Engineer: This site mixes aromatic rings with charged side chains, so a binder has to cover greasy surface without burying charges unpaired. The target is a nuclear transport factor 2 family protein from Bacteroidota, possibly one domain of it.

Target sequence: MKKKIALLTVLFATAMYAQAQTSQDTERITQACMNYIEGFYEGDTLKIKASLRPTLTKFGYFKNKQSGKFEEDGYMTYKQAIDYAAGVYAKKRFPKADAPKVVKILDVSYNTAAAKITAWWGTDYLLLSRNGDNWIIDQVLWEGPLVK

Starting minibinder: SILARFLEIIYQLFFPELSEEEIEEIVEELEEIEEEAKEIDDPDLREEIVESAQALKELQQDDGGDDDDAEQGFEYFHIYMRIARYLEEEEEEQ

Computed backbone of the complex, before any changes:
């Protein structure tokens, strides 16, 4: 009787701890994704630096208006992402106030996660990794413009 | 190379605040890029450079309303990344 109760208590406490960690991970993944979107929207280079790993791999597709076909763009480095955001701020290249900021977490593991965001430019698939108590974006595969 | 020069020009449009005289100078450089591109044998690369240079020149003439500001920045970025892919391919062949 006493050994079975002690085992059940340990199992319950372990489950409660795991649930708390999952909730924190979801919050921190969402924050990284929001820093990514808002960093580009606002031209906030600190938000970009907080969201992206310096070894970022980012690449995507954009629909050519004349041909109607998607074309590959080149890879964007961490530095180029920061420079883009700085240019947004310096030139005041802000999107409309109602531009979307949608984050959808697709899956969360121990040290890795996948998310999808929707922004004014299109859709980004994000692969994230744990970085201490936070999460950081390692890889981006995107396409634009937004399609209905 | 012509690609490296083109990327530098796009970067200048993308980031710093430019005077009207500096913009005119950049437009002249874009016209030089278009003329030099005519000597490129690869028809896909030639067309990409010429069309991109023409698009960049049009963006200087139409500064639009608020909706165009984010789209203009994205268009510079999109053109930059397309030309950067060609430069990456050129360097890999060397």
């Amino acid at each position: 009787m006493k050994k079975k109760i002690a085992l059940l208590t340990v199992l319950f406490a372990t489950a409660m701890y795991a649930q708390a960690q999952t909730s924190q991970d979801t919050e921190r993944i969402t924050q990284a994704c929001m820093n990514y979107i808002e960093g580009f929207y606002e031209g906030d280079t600190l938000k970009i630096k907080a969201s992206l790993r310096p070894t970022l791999t980012k690449f995507g597709y954009f629909k050519n208006k004349q041909s109607g076909k998607f074309e590959e763009d080149g890879y964007m480095t961490y530095k180029q992402a920061i420079d883009y955001a700085a240019g947004v701020y310096a030139k005041k290249r802000f999107p409309k106030a109602d531009a979307p900021k949608v984050v959808k977490i697709l899956d969360v593991s121990y040290n890795t996660a996948a998310a999808k965001i929707t922004a004014w430019w299109g859709t980004d698939y994000l692969l994230l990794s744990r970085n201490g108590d936070n999460w950081i974006i390692d890889q981006v595969l995107w396409e634009g413009p937004l399609v209905k | 190379s012509i690609l490296a020069r083109f990327l530098e020009i796009i970067y200048q449009l993308f980031f710093p605040e430019l005077s009207e005289e500096e913009i005119e100078e950049i437009v002249e450089e874009l016209e030089e890029i278009e003329e030099e591109a005519k000597e490129i044998d690869d028809p896909d690369l030639r067309e990409e450079i010429v069309e991109s240079a023409q698009a960049l020149k049009e963006l200087q003439q139409d500064d639009g309303g608020d909706d165009d500001d984010a789209e203009q920045g994205f268009e510079y970025f999109h053109i930059y990344m397309r030309i950067a892919r060609y430069l990456e391919e050129e360097e890999e062949e060397q």

Analyst: Every structure and outcome here is computed from predicted models of the interface, and none is measured. Each step builds on the best design so far, and its mutations carry forward only if it ranks higher.

Engineer: The first step is Ala70Pro/Phe74Gln, in binder helix 4.

Analyst: Ala70 rests on target Pro95 and Trp120, and Phe74 on target Phe62, Trp120, Trp121 and Trp142. The pair is predicted to be neutral. Gln74 keeps only Phe62 and Trp120, Pro70 meets target Arg93 and Trp120, and binder Asp67 gains a salt bridge to target Lys91. Such gains may offset the lost aromatic packing.

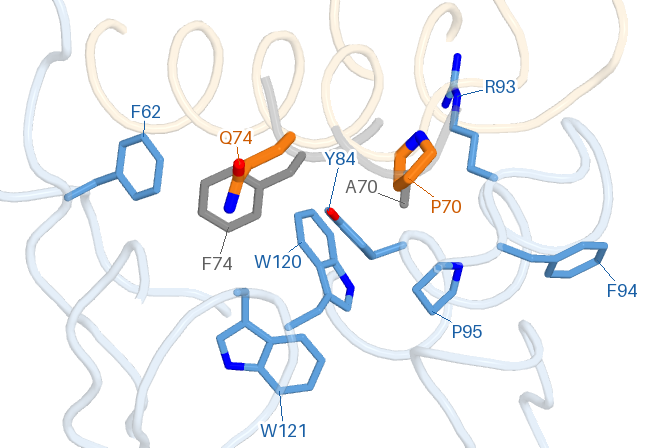
Ala70Pro/Phe74Gln, with old side chains gray, new ones orange, and target residues including Phe62, Arg93 and Trp120 blue. The close-ups each come from a single predicted structure, whose polar contacts are dashed; the text goes by what most predictions agree on, which may be fewer bonds.

Engineer: What about Phe74Leu/Phe77Asp?

Analyst: Phe74 lies in that aromatic cluster, and Phe77, a turn along, against target Met76 and Tyr84. The variant ranks lower. It has no reliable placement, but a carboxylate plausibly suits that nonpolar patch poorly.

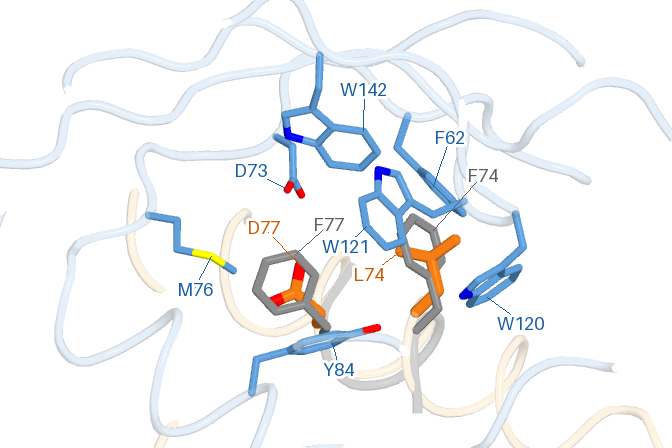
Phe74Leu/Phe77Asp with target Phe62, Met76, Tyr84 and Trp120.

Engineer: And Leu13Glu/Arg82Met?

Analyst: Leu13, in helix 1, makes backbone hydrogen bonds to target Lys91 and Arg93, while Arg82, in helix 4, touches target Asp73. Predicted affinity decreases sharply. The binding geometry is uncertain, so contacts cannot say which mutation is responsible.

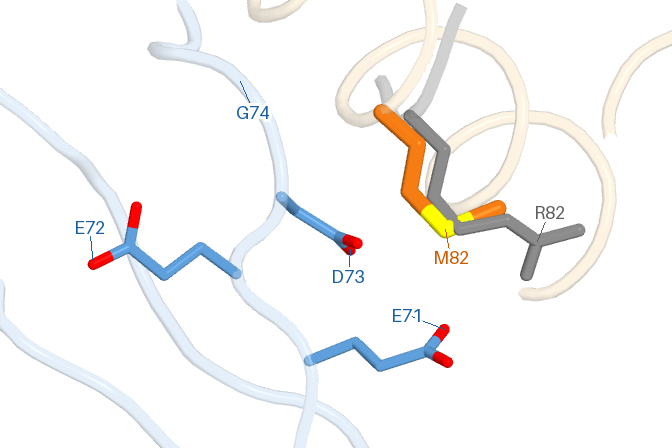
Arg82Met overlaid on the earlier pose, near target Glu71, Glu72 and Asp73.

Engineer: Next is Tyr11Pro/Tyr80Arg.

Analyst: Tyr11, in helix 1, grazes target Asp83, and Tyr80, in helix 4, grazes target Gln80. This scores far below the start, with no dependable pose. Proline lacks an amide hydrogen and may disrupt helix 1.

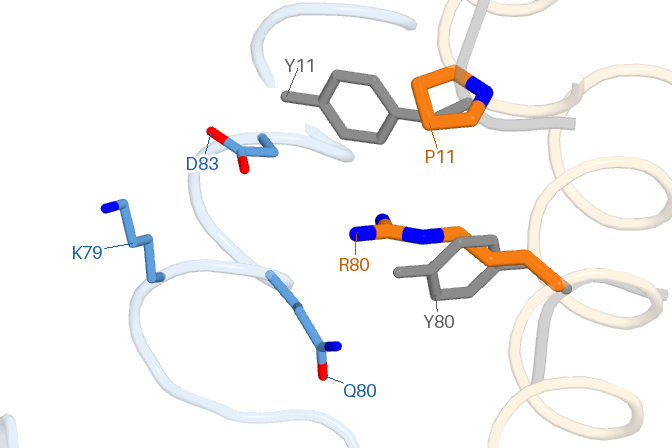
Tyr11Pro/Tyr80Arg beside target Lys79, Gln80 and Asp83.

Engineer: How does Arg82Glu/Arg85Gln fare?

Analyst: Arg82 touches target Asp73. Arg85, also in helix 4, forms a salt bridge with target Glu72 and a hydrogen bond to the Asp73 backbone. The variant is inferior by the score and cannot be placed confidently. Trading positive charge for negative beside an acidic stretch is a likely cause.

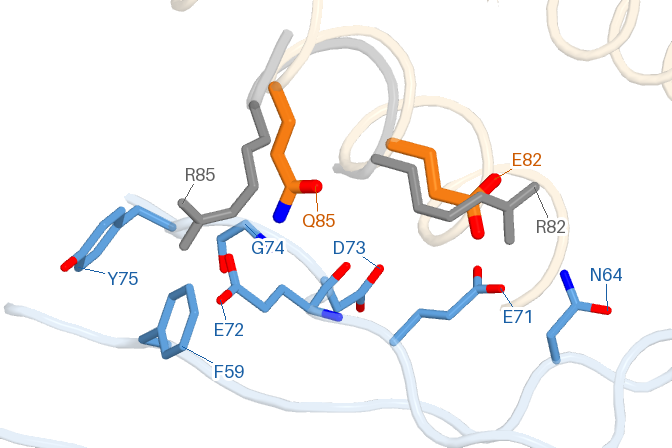
Arg82Glu/Arg85Gln with target Glu71, Glu72 and Asp73.

Engineer: What of Leu13Phe/Arg85Tyr?

Analyst: Leu13 has its backbone bonds to target Lys91 and Arg93, and Arg85 its bridge to target Glu72. The step is predicted to be strongly deleterious. No clear pose emerges; the lost charge or the bulk of either ring could be the reason.

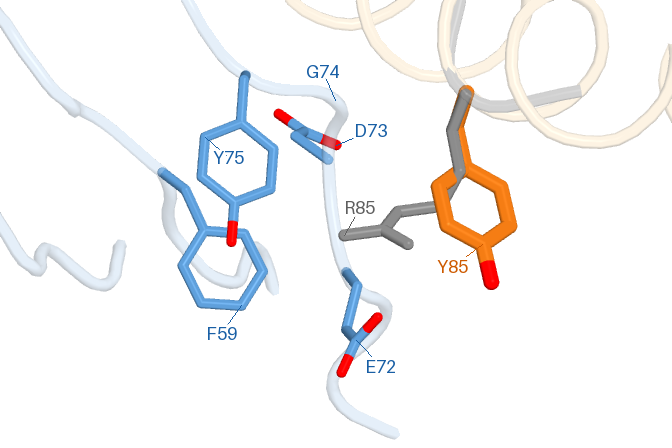
Arg85Tyr overlaid on the earlier pose, near target Glu72, Asp73 and Tyr75.

Engineer: Then Glu51Gln/Ala70Pro/Met81Leu?

Analyst: Glu51, in helix 3, has no stable contact. Ala70 touches target Pro95 and Trp120, and Met81, in helix 4, lies along target Gly74, Tyr75 and Met76. This ranks higher and becomes the best design so far. Gln51 brushes target Gln66, Pro70 fits against target Arg93, Phe94 and Trp120, and Leu81 meets target Asp73, Gly74 and Met76. Binder Asp67 again bridges to target Lys91. Proline is often tolerated at a helix's start and may organize the preceding loop, though its share is not isolated.

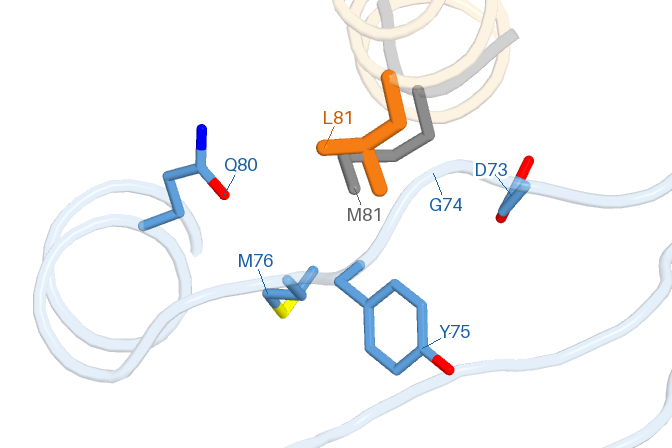
Met81Leu with target Asp73, Gly74, Tyr75 and Met76.

Engineer: On that background, Leu7Ile/Glu34Ile/His78Leu?

Analyst: Leu7 and Glu34, in helices 1 and 2, make no lasting target contact. His78, in helix 4, touches target Phe62 and hydrogen-bonds to target Asp73. The ranking is about unchanged, so these are dropped. Neither isoleucine engages the target, while Leu78 sits against target Phe62 and Trp142, perhaps trading a polar bond for comparable nonpolar packing.

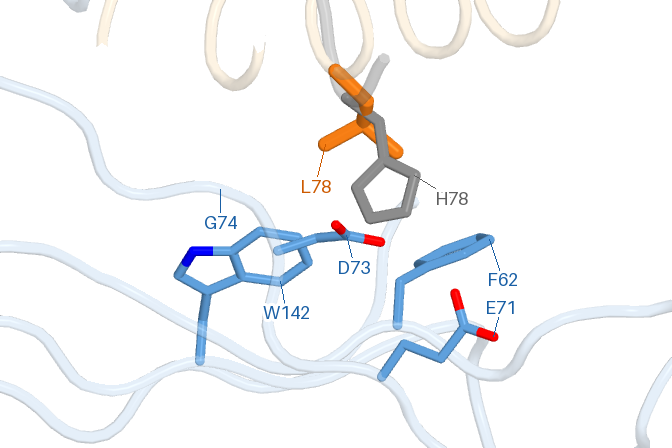
His78Leu among target Phe62, Asp73 and Trp142.

Engineer: What happens with Phe15Tyr/Gly73Met?

Analyst: Phe15, in helix 1, covers target Ala86 and Gly87. Gly73, in helix 4, just reaches target Tyr84 and Arg93. The variant ranks far lower, with no trustworthy pose. There may be too little room for a long side chain replacing glycine, or for the added hydroxyl.

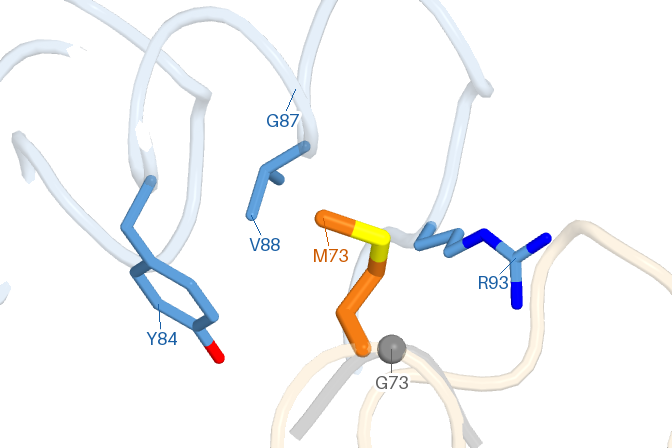
Gly73Met near target Tyr84, Gly87, Val88 and Arg93.

Engineer: And Phe15Glu/Phe74Asn/Tyr80Arg?

Analyst: Phe15 covers target Ala86 and Gly87, Phe74 occupies the target's aromatic cluster, and Tyr80 skims target Gln80. Predicted affinity decreases greatly. The placement is unresolved, but swapping three rings for polar groups probably removes too much nonpolar surface.

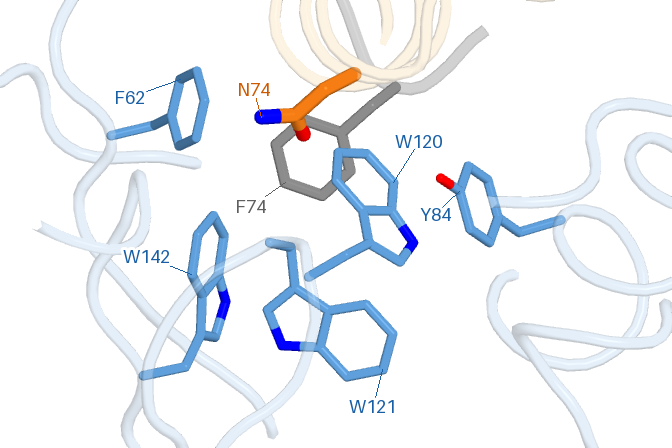
Phe74Asn overlaid on the earlier pose, with target Phe62, Trp120, Trp121 and Trp142.

Engineer: The next step is Pro16Glu/Asp66Asn, both in binder loops.

Analyst: Pro16 makes a backbone hydrogen bond to target Lys91, and Asp66 has no steady partner. This scores far above the best design so far, and both mutations are kept. Glu16 retains that bond, and Asn66 remains unengaged. Elsewhere, binder Leu13, Phe77 and His78 gain contacts with target Arg93, Asp83 and Trp142 respectively, while binder Arg82 loses a bridge to target Glu71. These shifts do not clearly explain so large a gain.

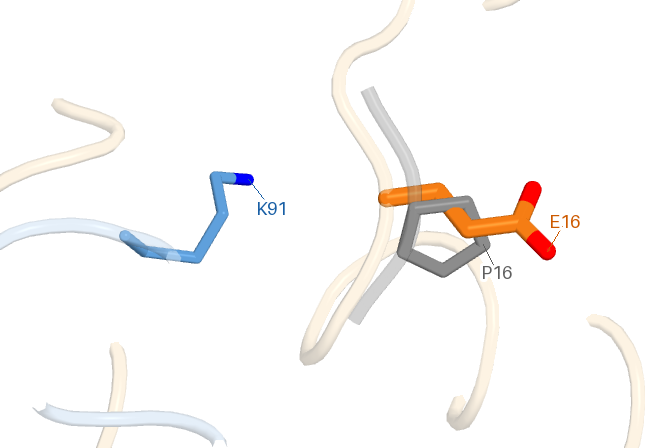
Pro16Glu beside target Lys91.

Engineer: How about Phe14Glu/Gly73Tyr?

Analyst: Phe14, in helix 1, nestles against target Tyr84, Gly87 and Arg93, and Gly73 lightly touches the same tyrosine and arginine. The pair is far inferior by the score and has no reliable geometry. Burying a charge and crowding the glycine's position are both plausible causes.

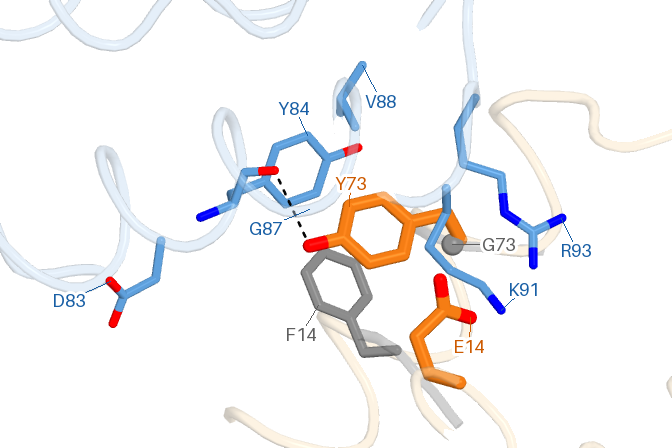
Phe14Glu/Gly73Tyr with target Tyr84, Gly87 and Arg93.

Engineer: What does Asp68Asn/Leu81Arg do?

Analyst: Loop residue Asp68 skims target Lys91 through Phe94, and Leu81 contacts target Met76 and Gln80. The step is predicted to be neutral and is not kept. Asn68 sits much as before. Arg81 retains the packing, bridges to target Asp73 and bonds to the backbone of target Gly74 and Tyr75. However, binder Phe74 loses target Trp120 and Trp121, which may cancel the polar gains.

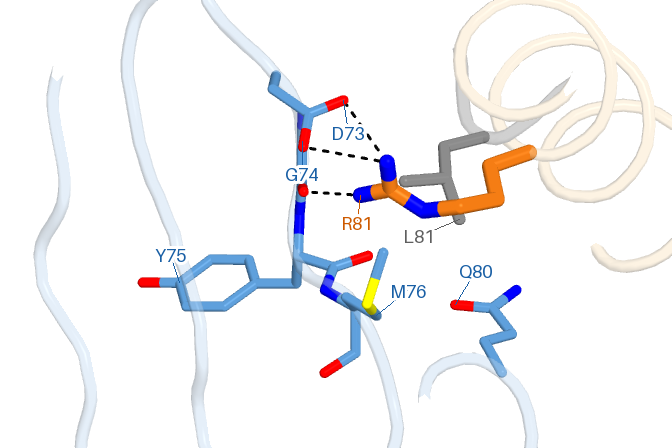
Leu81Arg with target Asp73, Gly74, Tyr75, Met76 and Gln80.

Engineer: And Pro70Tyr/Gly73Tyr/His78Tyr?

Analyst: Pro70 lies on target Arg93, Phe94 and Trp120, Gly73 near target Tyr84 and Arg93, and His78 against target Asp73 and Trp142. The variant scores far below the best design so far. No convincing pose appears, and three large rings may overfill this face of helix 4.

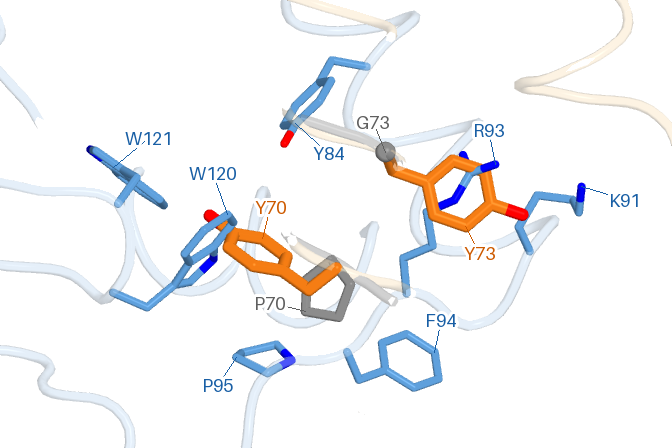
Pro70Tyr/Gly73Tyr overlaid on the earlier pose, with target Tyr84, Arg93, Phe94 and Trp120.

Engineer: What about Tyr76Glu/Phe77Tyr?

Analyst: In helix 4, Tyr76 only grazes target Arg93, while Phe77 contacts target Met76, Gln80, Asp83 and Tyr84. Predicted affinity increases, and both mutations are kept. Glu76 forms a salt bridge with Arg93. Tyr77 keeps most of the ring's packing and hydrogen-bonds to the Gln80 backbone, and binder Glu75 gains a bridge to target Lys65. Either mutation could account for the benefit.

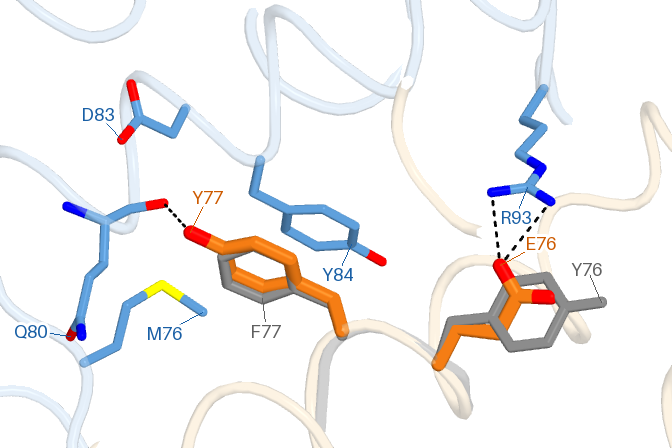
Tyr76Glu/Phe77Tyr with target Met76, Gln80, Tyr84 and Arg93.

Engineer: Which design ranks highest overall?

Analyst: The one carrying Pro16Glu/Glu51Gln/Asp66Asn/Ala70Pro/Tyr76Glu/Phe77Tyr/Met81Leu. It scores far above the start, with a confidently predicted interface.

Its sequence: SILARFLEIIYQLFFEELSEEEIEEIVEELEEIEEEAKEIDDPDLREEIVQSAQALKELQQDDGGNDDDPEQGFEEYHIYLRIARYLEEEEEEQ

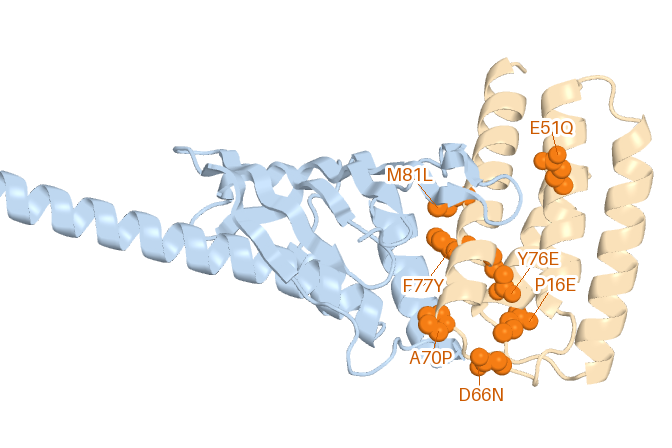
The final complex, with the target pale blue, the binder pale orange and side chains that differ from the start as orange spheres.

Engineer: So what does this target want from a binder?

Analyst: The predictions favor an aromatic core. Binder Phe14 and Phe15 cover the target helix around Gly87, Phe74 meets target Phe62 and the tryptophans, and Tyr77 lies on target Met76 and Tyr84. Binder Pro70 adds packing against target Arg93, Phe94 and Trp120.

Around that core they favor complementary charges: binder Asp67 and Glu76 toward the target's Lys91 and Arg93 region, binder Glu71 and Glu75 toward target Lys65, and binder Arg82 and Arg85 near the acidic stretch around target Asp73. Binder positions 78 and 81 appear more permissive, accepting leucine and arginine respectively.

They disfavor acids replacing binder Phe14, Phe15 or Phe77, bulk at binder Gly73, proline within helix 1, glutamate or phenylalanine at binder Leu13, and loss of the two arginines. Each of those mutations comes with others, so the individual warnings remain inferences.